Interviewer: The target is a TIGR03086 family protein from Nocardia, possibly just one domain of it.

Its sequence is: MDDTDSELLAHLDAAATGFGDRLRMVPPTHWDHPTPCTEWNVSQLVDHMIQGNDIYVAMLRGASAAEFMARLGQEVGHDDPVTAYEVAVEQCRAAFRVEGALDRIVDYPFGPVPGRQLLGLYVVDAVVHTWDLARAVGLDEHLDPKTVRWILDNFEWIYHEVSESPLTDGHRYYGPHTHTAVPATSQQVRLLHMMGREP

The starting design, an 85-residue minibinder, is: MLSEEEDEEVLEEREEEVRRMMERMGLEDEEDAEEVLELFREKMREARELLNEAGVDDDDSVSILHRLLIWFIYPPIYVFIQRLR

Here is the predicted structure of the unmutated complex.
């Protein structure tokens, strides 16, 4: 496993942990509160995150784009969302670590992508939704600065046009080198703006 | 599925969200803004084709389209705006 794949898997772990840390702290009275995702209250946001882990596992195991689309619309409530999240995350972590998973071409709805691009998409979603959850229930809004910087440095290839061909070695994001003097909060604000939030 | 009139209202509302994104990001060139809106409309058409191919019920289509906007449509739009700046 090369250093890039190890870094990807570490970002996956950090992103999943960050959301889980906030999820375990959601007060019982806050599950019906609105979130920055105007269509979802806290419970619905959390259900979305659990379902997202399950969908990604299915994709890595050969599910079709049609199955992805059908699952995305299903409302699946969870009696014990913390436990459901922890189980879904562990299955997702394991699925990305199967030999060849990062190179496997999956049938993503907007075009085929390698598993490493799917992992990048997961990391962005989990990190941004960590902020959504934290804002919604008054928890720590500081995101992991290493993961935020990684997302910003790689944003273009993570969201490379997925319609016609998978990313190859020739496509990479060469954003400005992230200078160590740039404050982490400033980078977090930039990421949140890129994802349509108003921090 | 929504009626044609309801589809147009939803699309116009979502285009206004994209216009607000462009404004917040400082994209001021009108030709560039139209390119962004054309990309958005193409992504919306592709999403509806995917929903149709998947056989998703009309009741579920609105919910799925909303999730597609958040997860899969707005981020590539943002990348495109960033490149135009």
């Amino acid at each position: 496993m090369d250093d890039t794949d190890s870094e990807l898997l570490a970002h996956l772990d950090a992103a999943a942990t960050g959301f889980g840390d906030r999820l375990r702290m959601v007060p019982p009275t806050h599950w019906d509160h609105p979130t920055p995702c105007t269509e979802w209250n806290v419970s619905q946001l959390v259900d979305h995150m659990i379902q997202g882990n399950d969908i990604y596992v299915a994709m890595l195991r050969g599910a079709s784009a049609a199955e992805f689309m059908a699952r995305l619309g299903q409302e699946v409530g969870h009696d014990d969302p913390v436990t459901a999240y922890e189980v879904a995350v562990e299955q997702c972590r394991a699925a990305f670590r199967v030999e060849g998973a990062l190179d496997r071409i999956v049938d993503y709805p907007f075009g085929p992508v390698p598993g490493r691009q799917l992992l990048g998409l997961y990391v962005v979603d989990a990190v941004v939704h960590t902020w959504d959850l934290a804002r919604a229930v008054g928890l720590d809004e500081h995101l992991d600065p290493k993961t935020v910087r990684w997302i910003l440095d790689n944003f273009e290839w993570i969201y490379h046009e997925v319609s016609e061909s998978p990313l190859t070695d020739g496509h990479r994001y060469y954003g400005p080198h992230t200078h160590t003097a740039v404050p982490a909060t400033s980078q977090q604000v930039r990421l949140l703006h890129m994802m349509g939030r108003e921090p | 599925m929504l009626s044609e009139e309801e589809d147009e209202e939803v699309l116009e509302e979502r285009e206004e969200e994209v216009r607000r994104m462009m404004e917040r990001m400082g994209l001021e060139d009108e030709e560039d803004a139209e390119e962004v809106l054309e990309l958005f409309r193409e992504k919306m058409r592709e999403a509806r084709e995917l929903l149709n191919e998947a056989g998703v019920d009309d009741d579920d289509s609105v919910s799925i389209l909303h999730r597609l906007l958040i997860w899969f449509i707005y981020p590539p739009i943002y990348v495109f705006i960033q490149r135009l700046r």

What is the site like?

Designer: It spans helices and loops. The target offers nonpolar side chains, including Met69, Phe110, Phe155 and Met194, alongside charged ones such as Glu39 and Glu161. The starting binder meets them with its second and third helices. Every structure and binding effect here is computed, and nothing is measured. Each mutant is compared with the template, meaning the best design so far.

Interviewer: What does Tyr78His do?

Designer: Tyr78, in binder helix 3, rests against target Met194. Predicted affinity is essentially unchanged, so the template stays. Histidine keeps that contact, suggesting either ring can serve.

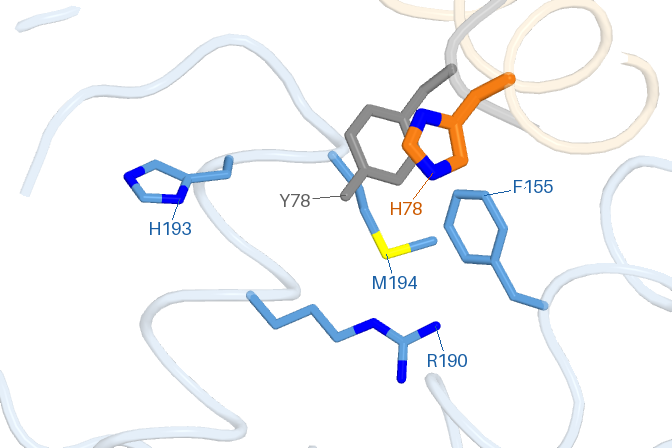
Tyr78His, with the old side chain in gray, the new one in orange, and target Phe155, Arg190, His193 and Met194 in blue. Throughout, dashed lines are the polar contacts of just the one model drawn; the text counts only contacts that most of the models share.

Interviewer: And Leu39Glu, in helix 2?

Designer: Leu39 has no lasting contact with the target. The mutant is predicted to bind about as tightly and is set aside. Glutamate finds no partner either, although binder Arg83 gains a hydrogen bond to target His160.

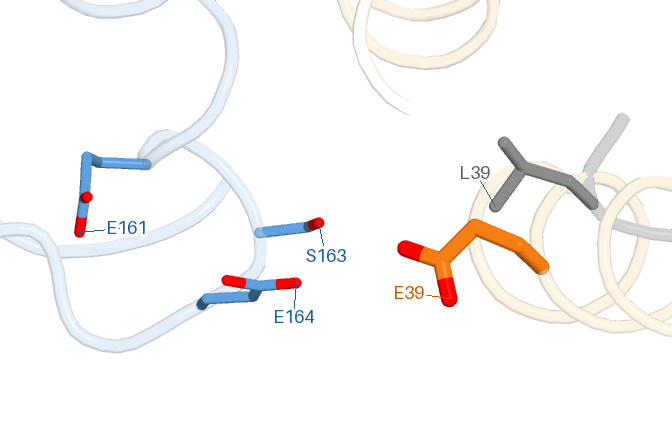
Leu39Glu, with target Glu161, Ser163 and Glu164.

Interviewer: What about Pro76Met?

Designer: Pro76, in helix 3, lies against target Tyr159. This mutant is predicted to bind more tightly and becomes the template. Methionine only grazes target Tyr159 and Glu161. Elsewhere, binder Arg83 hydrogen-bonds to target His160 and binder Leu50 reaches target Ala65, while binder Glu46 and Leu50 leave target Phe110. Removing a rigid proline may let the helix settle differently.

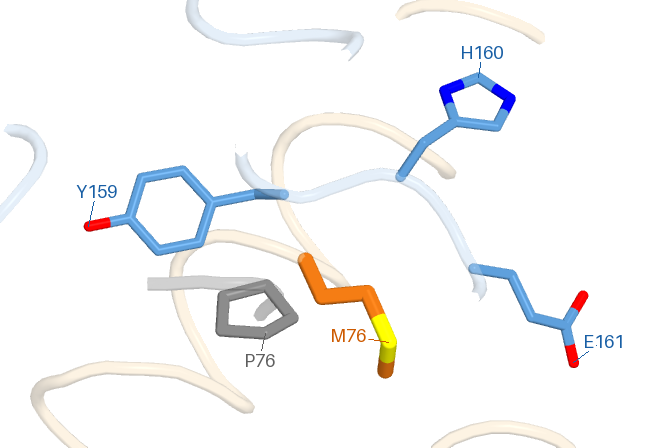
Pro76Met, with target Tyr159, His160 and Glu161.

Interviewer: How do Trp71Gln and Met76Asp fare together?

Designer: Trp71, in helix 3, touches target Asp125, Val128, His129, Met195 and Arg197, while Met76 skims target Tyr159 and Glu161. Predicted affinity is far lower, and both swaps are dropped. No reliable bound arrangement emerges. Aspartate might repel target Glu161, but the two effects cannot be separated.

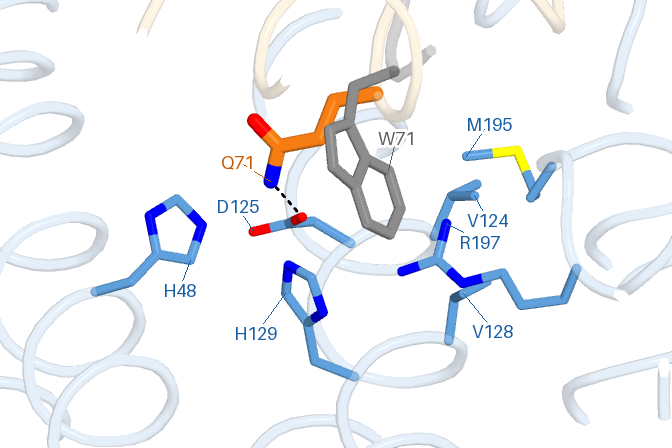
Trp71Gln, with target Asp125, Val128, His129, Met195 and Arg197.

Interviewer: What happens with Leu50Tyr?

Designer: Leu50, in helix 2, sits against target Ala65, Met69 and Pro109. The swap is predicted to destabilize the complex, so leucine stays. Tyrosine keeps those partners, adds target Phe110 and hydrogen-bonds to its backbone. The contacts don't explain the loss, though the bulkier ring may fit less comfortably.

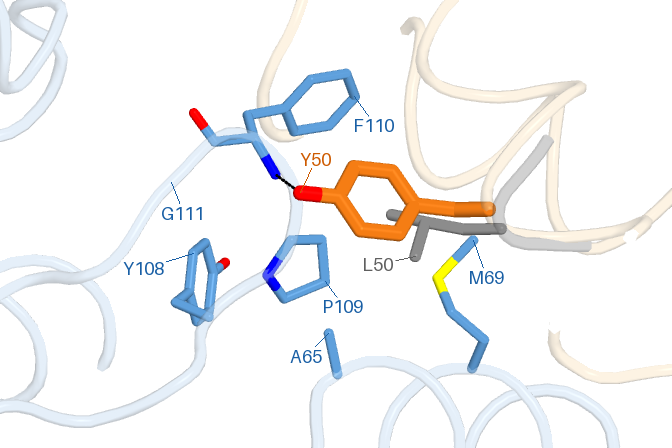
Leu50Tyr, with target Ala65, Met69, Pro109 and Phe110.

Interviewer: And Val79Ile?

Designer: Val79, in helix 3, meets target Phe155 and Glu156. The mutant is predicted to bind more weakly and is discarded. Isoleucine touches the same pair, while binder Leu50 loses target Ala65 and binder Glu46 regains target Phe110. Perhaps the extra carbon nudges the binder out of position.

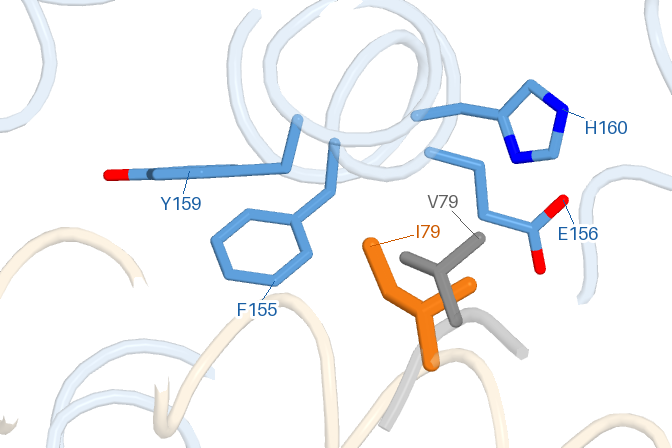
Val79Ile, with target Phe155, Glu156, Tyr159 and His160.

Interviewer: What comes of pairing Asp60Ala with Arg83Tyr?

Designer: Both are in helix 3, where Asp60 brushes target Gly73 and Arg83 hydrogen-bonds to target His160 and Tyr174. Predicted affinity holds level, and neither is kept. Alanine still brushes Gly73, tyrosine has no steady partner, and binder Trp71 gains a backbone hydrogen bond to target Tyr159. The arginine's bonds seem dispensable, or their loss is offset.

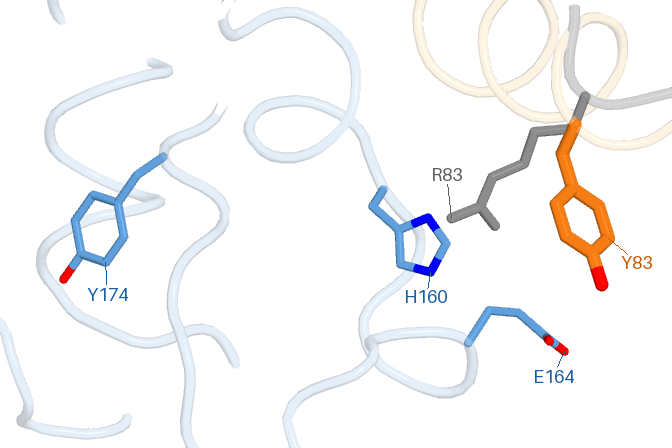
Arg83Tyr, with target His160, Glu164 and Tyr174.

Interviewer: How about Glu42Met with Arg67Gly?

Designer: Glu42, in helix 2, makes no regular contact, while Arg67, in helix 3, leans on target Trp40. Predicted affinity is lower, so the template stands. Methionine stays unengaged and glycine hardly reaches Trp40, although binder Arg24 gains a salt bridge to target Glu198. Glycine is the likelier cause, since it removes packing and loosens helices, but it isn't tested alone.

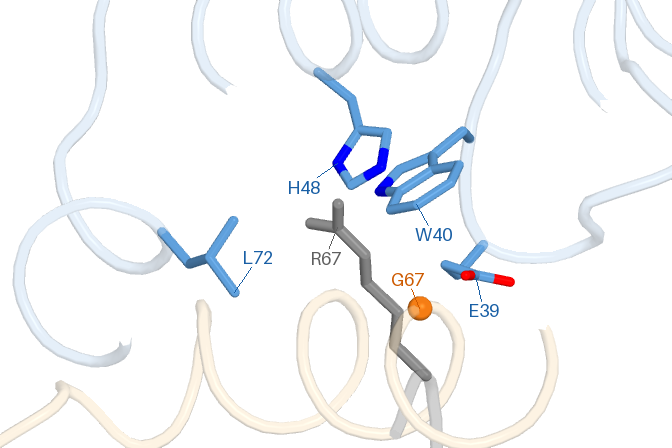
Arg67Gly, with target Glu39, Trp40, His48 and Leu72.

Interviewer: And Leu68Pro with Pro75His?

Designer: In helix 3, Leu68 contacts target Met69 and Phe110, and Pro75 nestles among target Phe155, Tyr159 and Met195. The pair is predicted to destabilize the complex severely and is rejected. The binder's placement is too uncertain to read contacts. A new proline could break the helix, and histidine could crowd its neighbours.

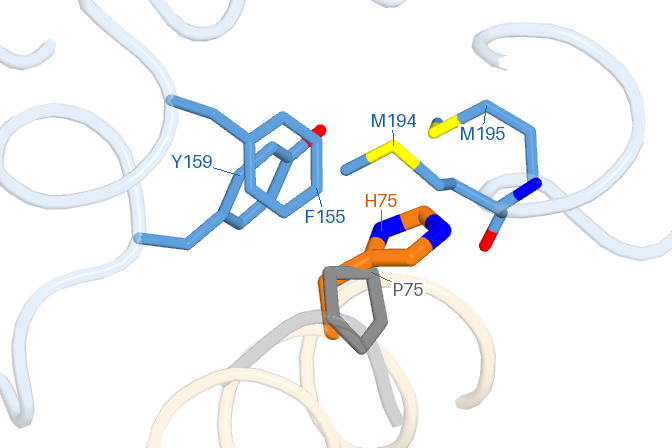
Pro75His, with target Phe155, Tyr159, Met194 and Met195.

Interviewer: What do Leu50Val and Phe72Pro do together?

Designer: Leu50 touches target Ala65, Met69 and Pro109, and Phe72, in helix 3, touches target Tyr108, Phe110, Leu121 and Tyr159. This mutant is predicted to bind far more weakly and goes no further. It has no dependable modelled position. Proline plausibly distorts the helix, though the shorter valine may also cost packing.

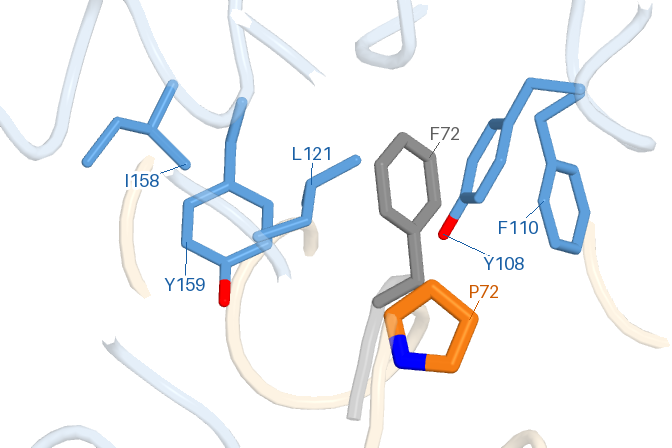
Phe72Pro, with target Tyr108, Phe110, Leu121 and Tyr159.

Interviewer: What about Met21Tyr with Trp71Asp?

Designer: Met21, in helix 1, has no steady target partner, whereas Trp71 lies against target Asp125, Val128, His129, Met195 and Arg197. Predicted affinity is far higher, and both swaps enter the template. Tyr21 packs against target Met194 and Gly196 and hydrogen-bonds to the Met194 backbone. Nearby, binder Arg24 forms a salt bridge with target Glu198, and binder Met25 meets target His193.

Asp71 makes a salt bridge with target Arg197 and a hydrogen bond to target His129, despite the like charge of target Asp125 close by. Drawing in helix 1 and pairing charges may both help, but neither swap can be credited alone.

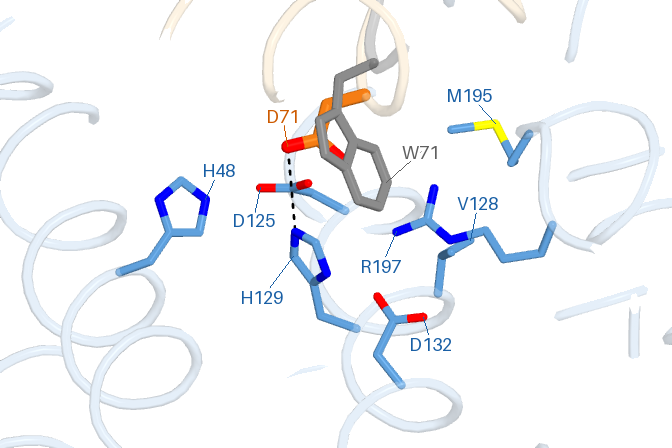
Trp71Asp, with target Asp125, His129, Met195 and Arg197.

Interviewer: How does Arg67Lys fare?

Designer: Arg67 now rests on target Trp40 and hydrogen-bonds to the backbone of target Leu72. Predicted binding is much the same, so arginine remains. Lysine packs against both without that bond, suggesting a long, positive side chain is enough.

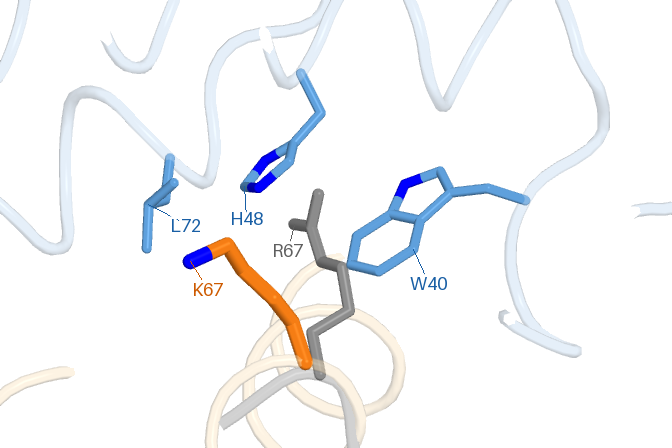
Arg67Lys, with target Trp40, His48 and Leu72.

Interviewer: And Glu35Gln?

Designer: Glu35, in helix 2, makes no persistent target contact. The swap leaves predicted affinity about where it is and isn't adopted. Glutamine is equally unengaged, so this charge probably matters little.

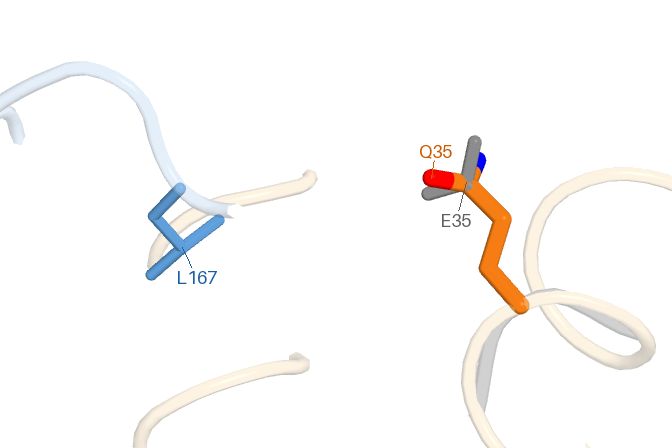
Glu35Gln, with target Leu167.

Interviewer: What does Phe72Met do?

Designer: Phe72 currently contacts target Tyr108, Phe110 and Leu121. The swap is predicted to stabilize the complex and joins the template. Methionine keeps the two aromatic partners but loses Leu121. A few contacts lapse elsewhere, while binder Arg67 gains packing with target Cys37 and Glu39, plus a salt bridge to the latter. A flexible nonpolar chain may let helix 3 seat better.

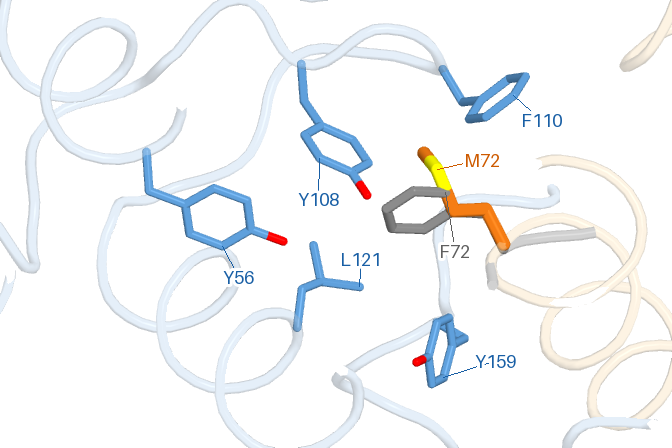
Phe72Met, with target Tyr108, Phe110 and Leu121.

Interviewer: How about Lys43Gln?

Designer: Lys43, in helix 2, lies along target Phe110. Predicted affinity is lower, so lysine is retained. Glutamine still touches that ring, which loses binder Ala47 and gains binder Leu68. Lost attraction to target Glu161, the lysine's salt-bridge partner in the starting design, might contribute.

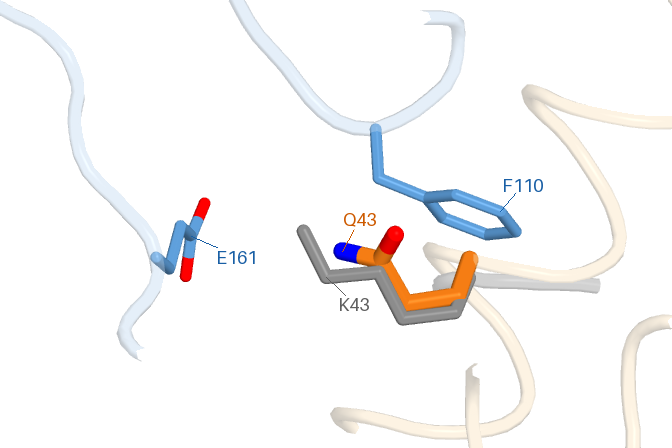
Lys43Gln, with target Phe110 and Glu161.

Interviewer: And Pro75Gly?

Designer: Pro75 still fits among target Phe155, Tyr159 and Met195. With glycine, the design is predicted to bind more weakly, so proline stays. Glycine only skims those residues, and binder Arg67 loses its packing with target Cys37 and Glu39. The compact proline ring probably fills a nonpolar hollow.

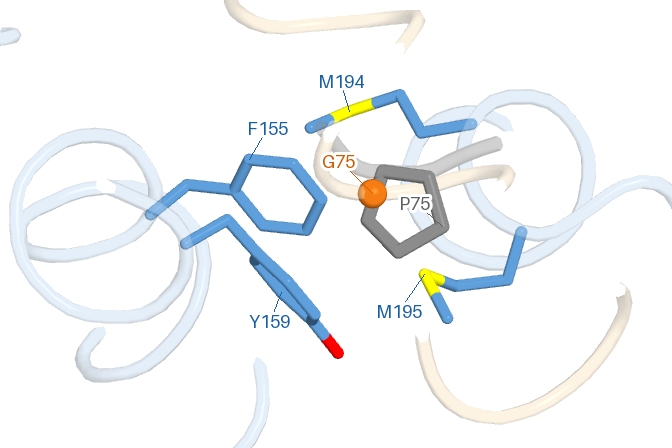
Pro75Gly, with target Phe155, Tyr159, Met194 and Met195.

Interviewer: What happens with His66Arg?

Designer: His66, in helix 3, touches target Glu39 and hydrogen-bonds to it. The swap is predicted to destabilize the complex and is left out. Arginine keeps the packing and trades the hydrogen bond for a salt bridge. That doesn't explain the decline, though holding a long, mobile chain in place may carry a cost.

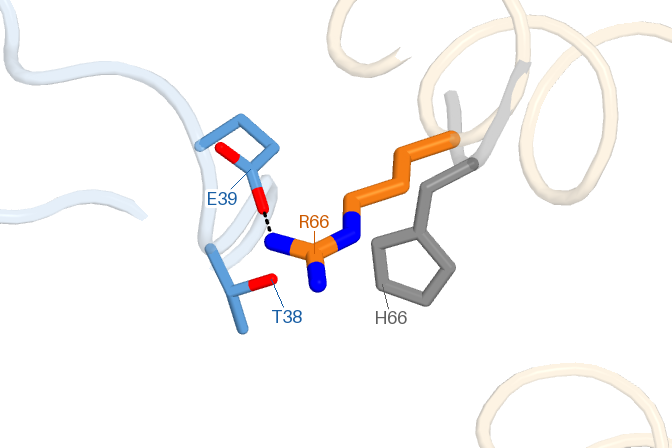
His66Arg, with target Thr38 and Glu39.

Interviewer: And Tyr74Ile?

Designer: Tyr74, in helix 3, covers target Gly196. Predicted affinity scarcely moves, and the template is unchanged. Isoleucine lightly touches target Met194, Met195 and Gly196, while binder Arg83 gains packing with target Glu156. The ring appears nonessential.

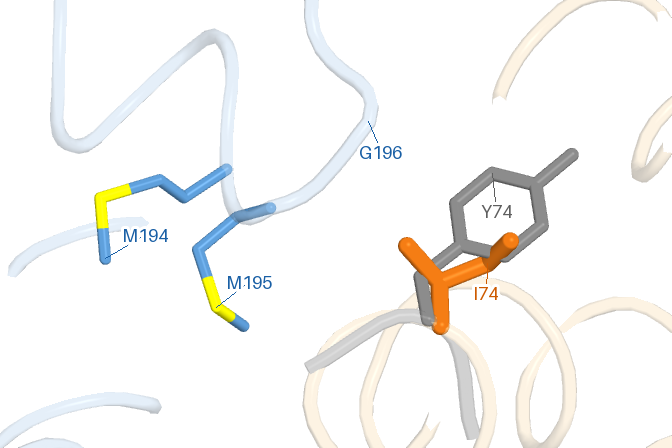
Tyr74Ile, with target Met194, Met195 and Gly196.

Interviewer: Which design is best overall?

Designer: The one carrying Met21Tyr, Trp71Asp, Phe72Met and Pro76Met. It is predicted to bind far more tightly than the start, with a confidently modelled interface.

Its sequence is: MLSEEEDEEVLEEREEEVRRYMERMGLEDEEDAEEVLELFREKMREARELLNEAGVDDDDSVSILHRLLIDMIYPMIYVFIQRLR

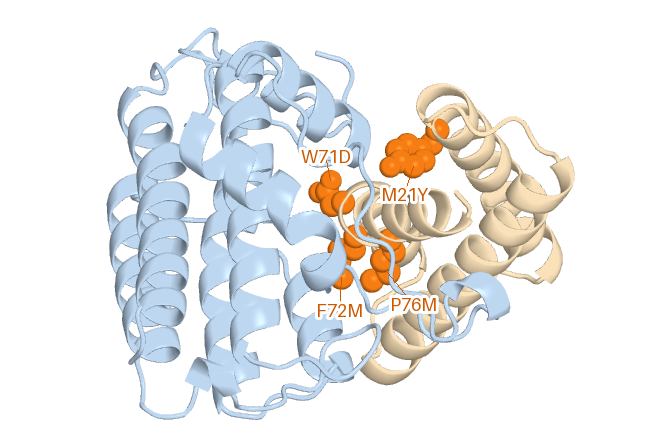
The whole final complex, with the target in pale blue, the binder in pale orange and side chains that differ from the start as orange spheres.

Interviewer: So what does this target want from a binder?

Designer: The predictions favor closely fitted nonpolar packing. Binder Leu50 and Leu68 cover target Met69, flexible methionines at binder positions 72 and 76 meet target Phe110, and the binder's compact Pro75 and Val79 sit against target Phe155.

Around that core, they favor binder His66 at target Glu39, lysine at binder position 43, and a long, positive chain at 67 against target Trp40. The largest predicted gain comes from binder Tyr21 and Asp71 together, reaching the target's Met194 backbone and Arg197 respectively. Binder positions 35, 39, 60, 74, 78 and 83 tolerate the swaps tried.

The predictions argue against enlarging binder Leu50 or Val79, or shrinking Pro75 to glycine. Less certainly, because the swaps come in pairs, they disfavor proline at 68 or 72, glycine at 67, histidine at 75 and aspartate at 76. An added hydrogen bond or salt bridge does not by itself ensure higher predicted affinity, so choose side chains for their fit as well as their chemistry.